# Side-chain edits at the interface of a minibinder and a Conyzicola peroxiredoxin

A surface built mostly from loops poses a mixed chemical problem: exposed backbone groups and charged side chains need polar partners to replace water, while nonpolar patches between them need a close fit. The site considered here, on a thioredoxin-dependent peroxiredoxin from Conyzicola, is such a surface, and the binder is an 81-residue miniprotein. Every structure and binding effect described is a computational prediction, not a measurement.

Target sequence: MLTAGTAAPAFTLTDSAGRAVSLADFAGEWLVFWWYPEANSSGCSLQAAALDRAYDELGAAGVRIVGASFNSAGENGEFSEDAALRYPLLSDPERVAGTAYEVVREPGAPFEKKPFRYTYLIDPDGVIAHAEDANELPLGTYGEHMLEVVAAVRADRV

Starting binder: QDWRDMTPAEGKQFLQGVAKLMPLAFQKKLAKYLKVLNKDRALALVLGQELIIEARQAVKEGKLPKEDFKTFAGIINMQFQ

Predicted complex (target, then binder):
């Protein structure tokens, strides 16, 4: 897992509509960049919906939300529709971004083909401000948790 | 111990060990969670999240170490990846 103070690795990934989305598109804003193991799994659906419930409050605070996984753009599109998400889900089937963000599991590990459930908070200058494993947290209140994380990170900068 | 390295049996034993430090209602909820985990996935998800929230509250009250809570949550959430 990348640590706070590390430059966020650049990425260009495809959203569910086939559009390219890059880290640079979020320059000057805060970004919640969350990785999920599998589109439409029950844990991932719970976490995605929880983040979406915080969408307006995060947006009002200048914080964007982007999800990523090793799923295809089609699978992520289906997931986004089923969960009625207002933020994009990005497809990393070649694991290039996943490798750079250290979400690829060890060969032979449980759930080897799925990314870790890591969340990165990236600041307006493209620096990782916070990193965590969301499997160690309540998933159903993850949006409220992320609001607290943003507030705490910003309080430490004043 | 890292929950990522636990066998299913070690994970179950860890959950039960945490439950012994918790009120009887929590212990009964964990027993129900384990009974339904492979029989009713929707109910298991709900019970699992309730157990995680209650364990987190125990951390805030100084009754459960933070690292034990992280392991407890990891074992449960891994089942729903």
């Amino acid at each position: 897992m990348l640590t706070a103070g590390t430059a966020a690795p650049a990425f260009t990934l495809t959203d569910s509509a086939g559009r390219a989305v890059s880290l640079a598109d979020f320059a000057g804003e805060w970004l919640v960049f969350w990785w999920y193991p599998e589109a439409n799994s029950s844990g991932c659906s719970l976490q995605a919906a929880a983040l979406d419930r915080a969408y307006d409050e995060l947006g009002a605070a200048g914080v964007r939300i982007v999800g990523a996984s090793f799923n295809s753009a089609g699978e992520n599109g289906e997931f986004s529709e089923d969960a009625a998400l207002r933020y994009p889900l990005l497809s990393d089937p070649e694991r290039v971004a996943g490798t750079a963000y250290e979400v690829v599991r060890e060969p032979g590990a449980p759930f080897e083909k799925k990314p870790f459930r890591y969340t990165y908070l990236i600041d307006p200058d493209g620096v990782i401000a916070h990193a965590e494993d969301a499997n160690e947290l309540p998933l159903g209140t993850y949006g409220e948790h992320m609001l607290e994380v943003v507030a705490a990170v910003r309080a430490d900068r004043v | 111990q890292d929950w990522r390295d636990m066998t299913p049996a070690e994970g179950k034993q860890f959950l039960q060990g945490v439950a012994k430090l918790m009120p009887l209602a929590f212990q009964k909820k964990l027993a129900k969670y384990l009974k339904v985990l492979n029989k009713d996935r929707a109910l298991a998800l709900v019970l699992g999240q309730e157990l995680i929230i209650e364990a987190r509250q125990a951390v805030k009250e100084g009754k459960l170490p933070k690292e034990d809570f992280k392991t407890f949550a990891g074992i449960i959430n891994m089942q729903f990846q």

Edits always refer to the binder. Each mutant is compared with the parent, the best design up to that point.

## The N-terminal loop and the contact helices

The first mutant carries W3Y. In the binder's N-terminal loop, W3 lies against target N135 and E136 and hydrogen-bonds to E136. The predicted effect is essentially a large reduction in binding, and the edit is dropped. The mutant has no reliable placement on the target, so its contacts are unknown. Tyrosine lacks the indole NH and offers a smaller ring, which this version of the loop may be unable to accommodate.

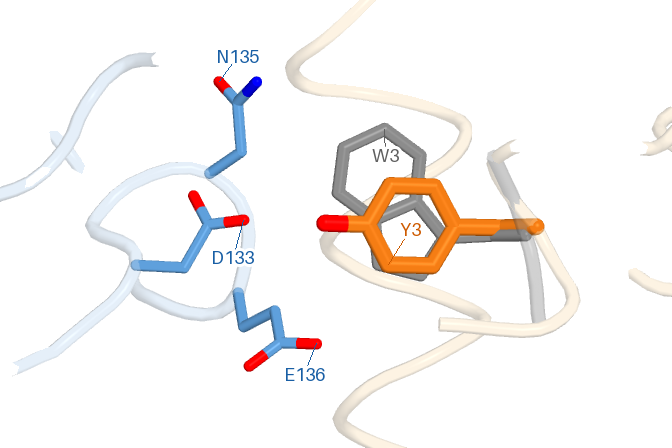
W3Y overlaid on the parent's pose near target D133, N135 and E136, with the old side chain gray, the new one orange and target residues blue. These views use one predicted model apiece and draw its polar contacts as dashes; the text counts only contacts that most of the models share.

I52R/M78W alters two nonpolar contacts: I52, in helix 3, rests on target P138, and M78, in helix 4, on target F111. Predicted affinity falls sharply, and neither edit is kept. No dependable complex emerges. Arginine brings charge to a proline ring and tryptophan adds rigid bulk, but either change or both could be responsible.

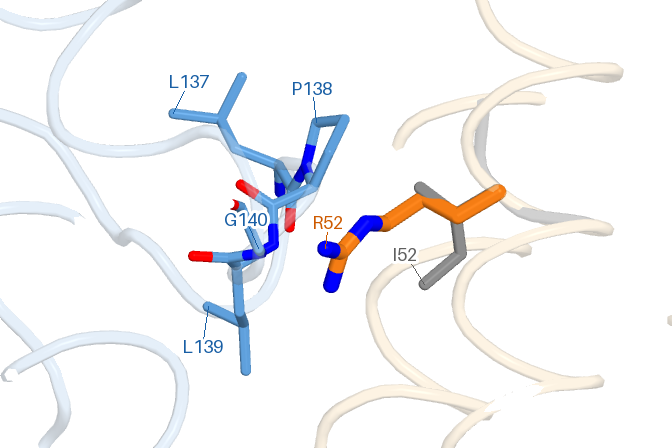
I52R superposed on the parent's pose beside target L137, P138, L139 and G140.

Next comes N77Q/F80L. Binder N77, in helix 4, hydrogen-bonds to the backbone of target N135 and L137 and packs against N135 and L139, while F80 makes a backbone-to-backbone hydrogen bond with target G43. The pair is predicted to strongly disfavor complex formation and is discarded. The binding geometry is uncertain. A longer amide could miss its backbone partners, or a smaller residue at 80 could unsettle the tail; this mutant cannot separate the two.

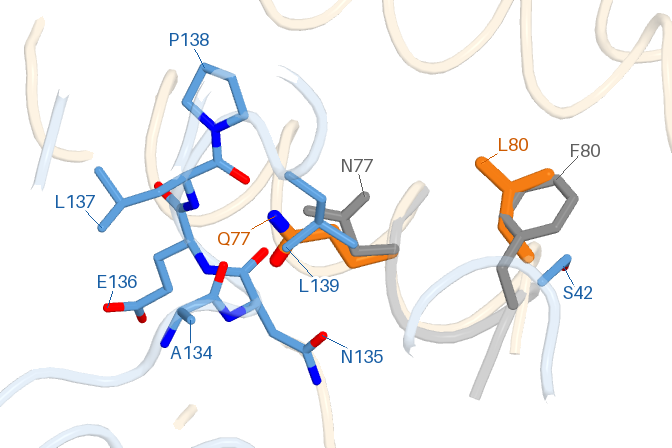
N77Q/F80L placed on the parent's pose, with target S42 and A134 through L139.

## Residues around the target's D133–L139 segment

D2H replaces an N-terminal aspartate that has no persistent contact with the target. Should this edit be made, recognition is expected to improve, and the mutant becomes the parent. H2 only grazes target E136, but other contacts shift. Binder R4 gives up its salt bridge to E136, settles against target F116 and approaches the like-charged target R105, while binder R56 gains a salt bridge to target E148. Removing a negative charge near the acidic D133 and E136 plausibly helps more than any direct histidine contact does.

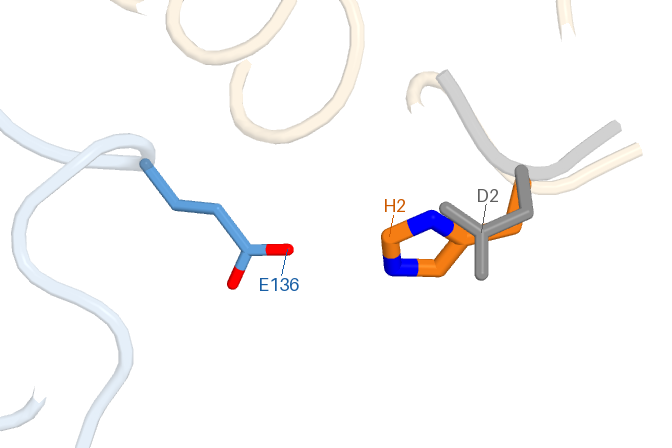
D2H and target E136.

N77Q is now made alone, at the asparagine that bonds to the backbone of target N135 and L137. The modelled interaction is far weaker than the parent's, so N77 stays. No trustworthy pose is found. Because glutamine retains the amide and adds only a methylene, the likely issue is reach: backbone partners have little freedom to follow a displaced side chain. This edit could by itself account for the N77Q/F80L result, leaving F80L unresolved.

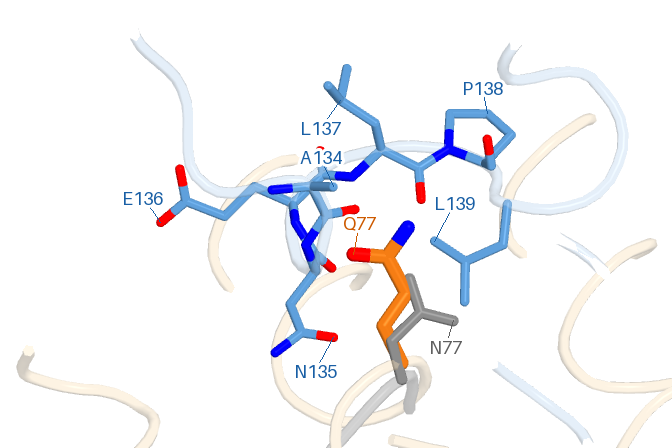
N77Q overlaid on the parent's pose along target A134 through L139.

W3Y returns on the parent containing H2, again replacing the tryptophan that began against target N135 and E136. Here its predicted effect is to boost binding, and it is carried forward. Y3 packs against and hydrogen-bonds to target D133 and N135. Binder R4 gains a hydrogen bond to target Y118 and leaves the vicinity of R105, although the bridge from binder R56 to E148 disappears. The two W3Y mutants differ only at position 2, suggesting that the neighboring residue determines whether the loop can present tyrosine productively.

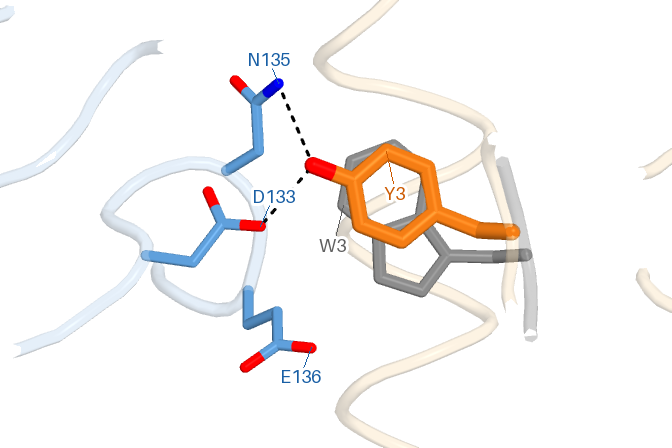
W3Y with target D133, N135 and E136.

Y3S/L45V shortens both that tyrosine, engaged with target D133 and N135, and the helix 3 leucine covering target S42 and L46. Computed affinity drops steeply, and the parent is retained. S3 has no lasting contact, and V45 reaches only L46. Binder F80 also loses a backbone hydrogen bond to target R117, though binder M78 sits more closely on F111. Both new side chains appear too short, but their separate costs are unknown.

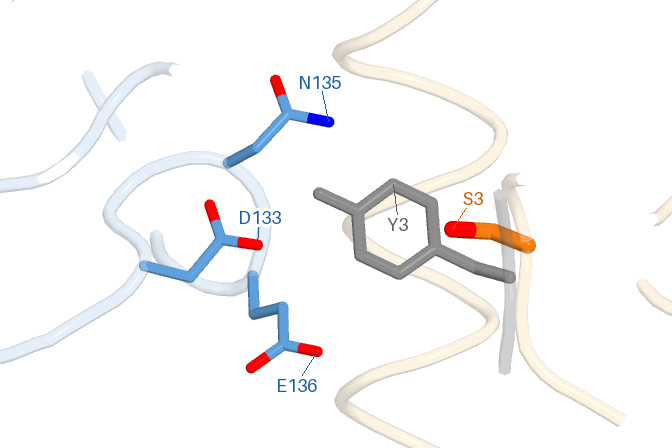
Y3S beside target D133, N135 and E136.

## Contacts near target F111, P138 and D133

M78L changes a methionine that, in this parent, only brushes target F111 and N135. The edit is predicted to weigh heavily against complex formation and is not adopted. L78 lies on target S42 instead, and binder Q81 loses its hydrogen bond to target R105. A branched leucine may fit differently enough from the flexible methionine to displace the binder's C-terminal end.

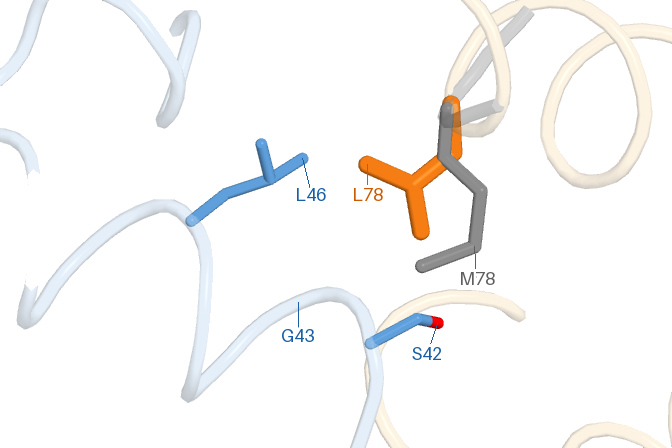
M78L near target S42, G43 and L46, with the parent laid onto the mutant's pose.

R56K exchanges one cation for another in helix 3, where the arginine leans on target P138. With this edit, recognition is expected to deteriorate greatly, and the parent stands. The mutant cannot be positioned with confidence. The modest contact that arginine makes does not explain so large an effect.

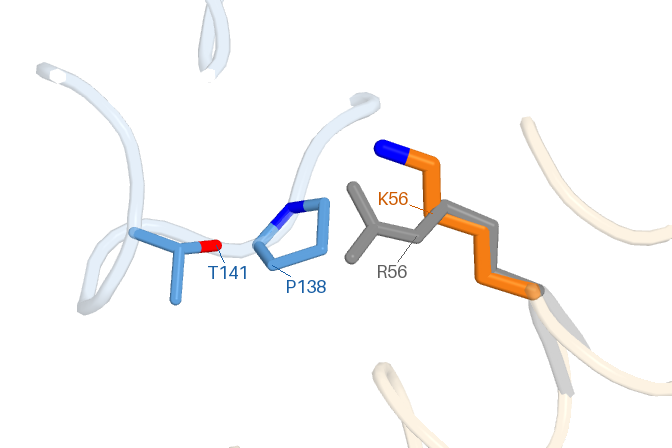
R56K superposed on the parent's pose near target P138 and T141.

Y3K puts a positive charge in place of the ring that contacts target D133 and N135. The variant's predicted interaction loses a great deal of strength, so Y3 remains. Despite the nearby acids, K3 finds no stable partner, and binder R4 loses its contacts with target F116, Y118 and D133. Closer packing of binder D5 on P110 and M78 on F111 does not compensate. A well-seated aromatic residue at position 3 probably helps hold R4 in place, which a flexible lysine does not.

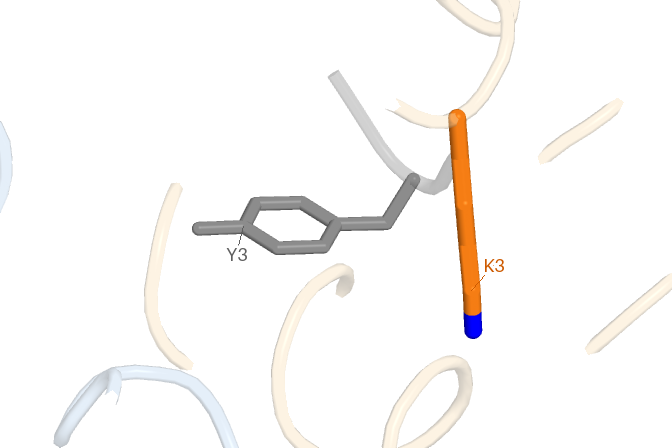
Y3K with the parent laid onto the mutant's pose and no target residue close enough to be drawn.

D5Y/R56K combines the edit at the arginine on target P138 with replacement of a loop aspartate that lacks regular target contacts. The net predicted effect is stronger binding, and both edits pass into the parent. K56 still packs on P138, Y5 lightly touches target E106, and binder Y3 extends its packing to E136. Since R56K alone fares poorly on the same parent, D5Y makes the difference, perhaps by removing another negative charge or steadying the loop. D5Y is not examined alone, so any contribution from lysine is unknown.

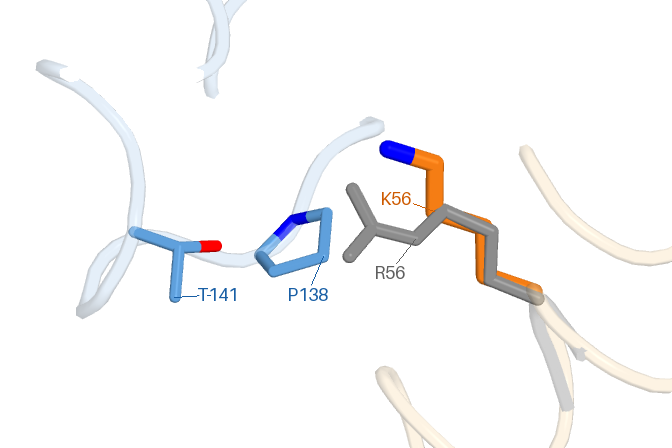
R56K with target P138 and T141.

## Helices 3 and 4 and the C-terminal tail

Q49M/G74D alters two residues that bond to the target's main chain. Binder Q49 hydrogen-bonds to the backbone of L139 and packs on L46, while G74 pairs its own backbone with that of N135. Predicted affinity is much lower, and both edits are set aside. No credible pose is obtained. Methionine cannot reproduce the amide's bond, and aspartate adds bulk and charge at a close approach near target E136; either could be the cause.

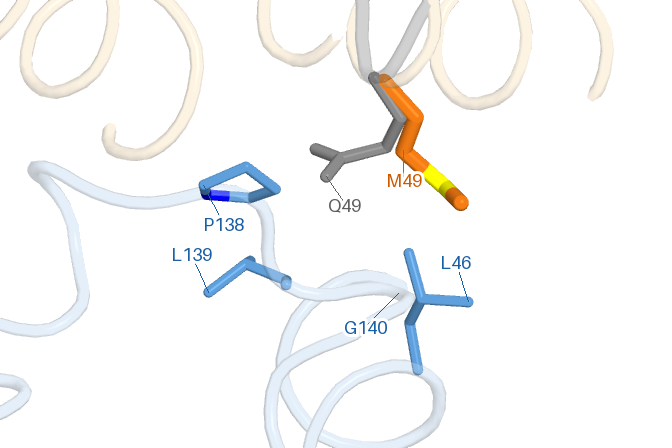
Q49M overlaid on the parent's pose among target L46, P138, L139 and G140.

L45Y enlarges the leucine lying over target S42 and L46. The prediction is that it greatly disfavors association, and L45 is kept. Y45 preserves that packing and hydrogen-bonds to the S42 backbone; binder F69 gains packing on P138, and Q81 a backbone bond to K114. However, the binder-to-target contacts from Q49 to L139, I53 to P138 and F80 to R117 are lost. The larger ring seems to shift the binder, gaining a local bond at the expense of the wider fit.

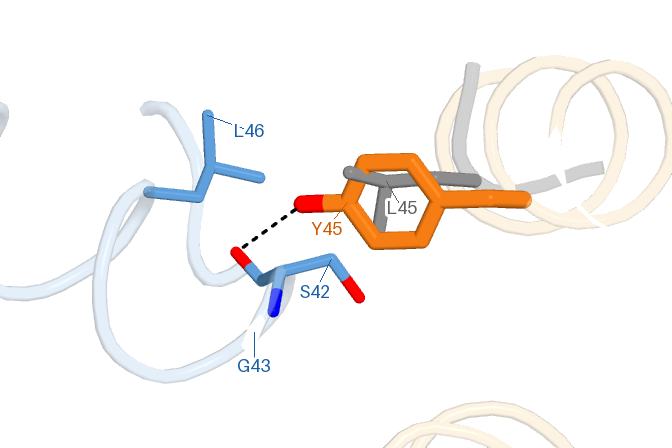
L45Y with target S42, G43 and L46.

M78G removes the side chain that, in the present parent, packs against target F111. Should it be made, recognition is expected to decline, so the methionine stays. G78 makes only glancing contact with F111 and N135. Lost nonpolar contact and glycine's low helix propensity are both plausible costs. The leucine result suggests that shape matters here as well as hydrophobicity.

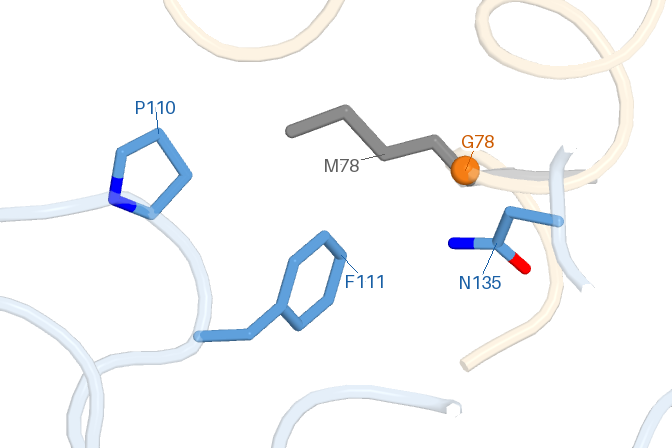
M78G near target P110, F111 and N135.

Q81E charges the side chain of the last binder residue, which rests on target P37 and hydrogen-bonds to target R105. The variant's computed interaction keeps roughly the parent's strength, and the edit is not taken up. E81 retains P37, forms a salt bridge with R105 and gains hydrogen bonds to target K114 and N135. Binder F80 swaps its backbone bond from R117 to S41, while binder R4 loses Y118 and D133 and moves near R105. Gains at the tail appear to be offset at the N-terminal loop.

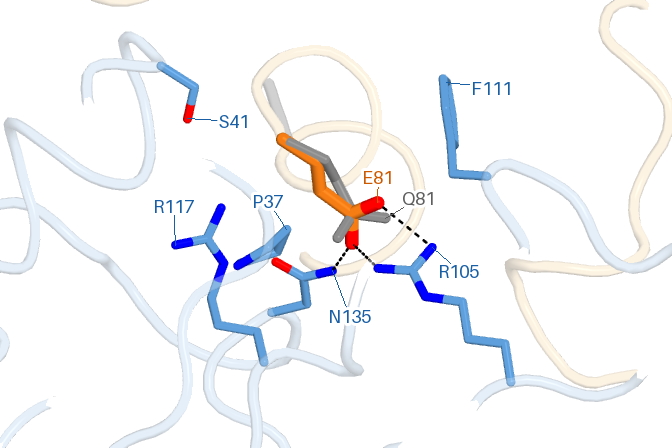
Q81E among target P37, S41, R105, F111, R117 and N135.

Q49V replaces the glutamine that spans target L46 and the L139 backbone. Its predicted effect is to reduce binding, and Q49 is retained. V49 scarcely reaches L46 and cannot supply the hydrogen bond. Binder I53 leaves P138 as F69 moves onto it, and the F80 bond to R117 is lost. Together with the methionine-containing mutant, this suggests a need for both length and a polar tip.

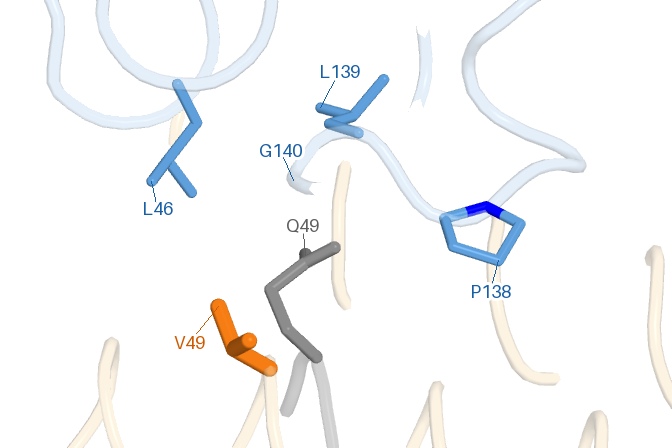
Q49V beside target L46, P138, L139 and G140.

F69E changes a helix 4 phenylalanine that only skims target E136 and P138. Modelled affinity falls far below the parent's, and the edit is rejected. No well-defined complex results. Glutamate may repel E136, or losing the ring may disturb the binder's own packing; the sparse original contacts do not settle the matter.

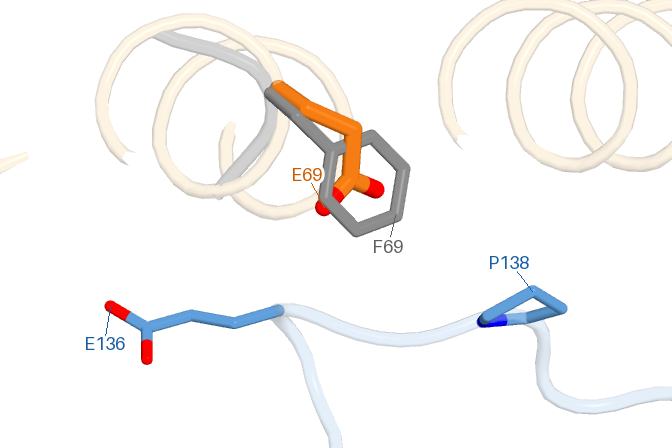
F69E placed on the parent's pose near target E136 and P138.

## The interface as a whole

The best design carries D2H/W3Y/D5Y/R56K. It is predicted to bind far better than the starting binder, with a confidently modelled interface.

Final binder: QHYRYMTPAEGKQFLQGVAKLMPLAFQKKLAKYLKVLNKDRALALVLGQELIIEAKQAVKEGKLPKEDFKTFAGIINMQFQ

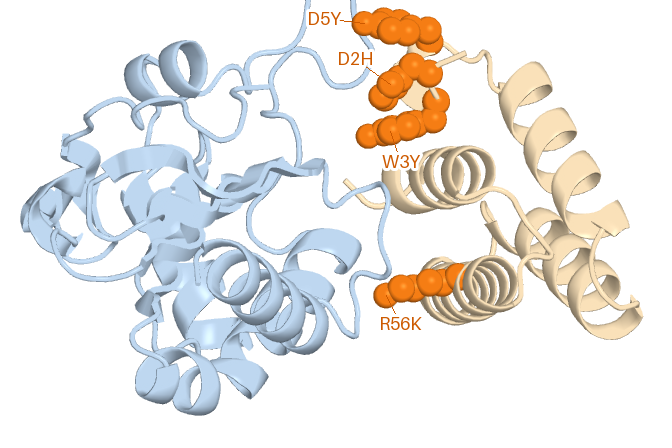
The final complex, with the target pale blue, the binder pale orange and side chains that differ from the start shown as orange spheres.

The predictions favor a binder that satisfies the backbone of the target's N135–L139 loop with precisely sized partners: asparagine at 77, glutamine at 49 and a close approach by G74, although that glycine is never varied alone. Nonpolar contacts surround these bonds, with leucine at 45 on target S42 and L46, methionine at 78 on F111, and I52, I53 and the chain of K56 on P138. Binder K70 and A73 cover target E136. In the tail, F80 bonds through its backbone to target G43 and R117, and either glutamine or glutamate at 81 suits R105.

In the N-terminal loop, the predictions favor Y3 against target D133 and N135, provided position 2 is histidine and not aspartate, and R4 reaching D133, F116 and Y118. They also favor replacing the aspartate at 5 with tyrosine, the only setting in which K56 is seen to be tolerated. They argue against lengthening N77, removing the amide at 49, enlarging L45, branching or truncating M78, and introducing lysine at 3 or glutamate at 69.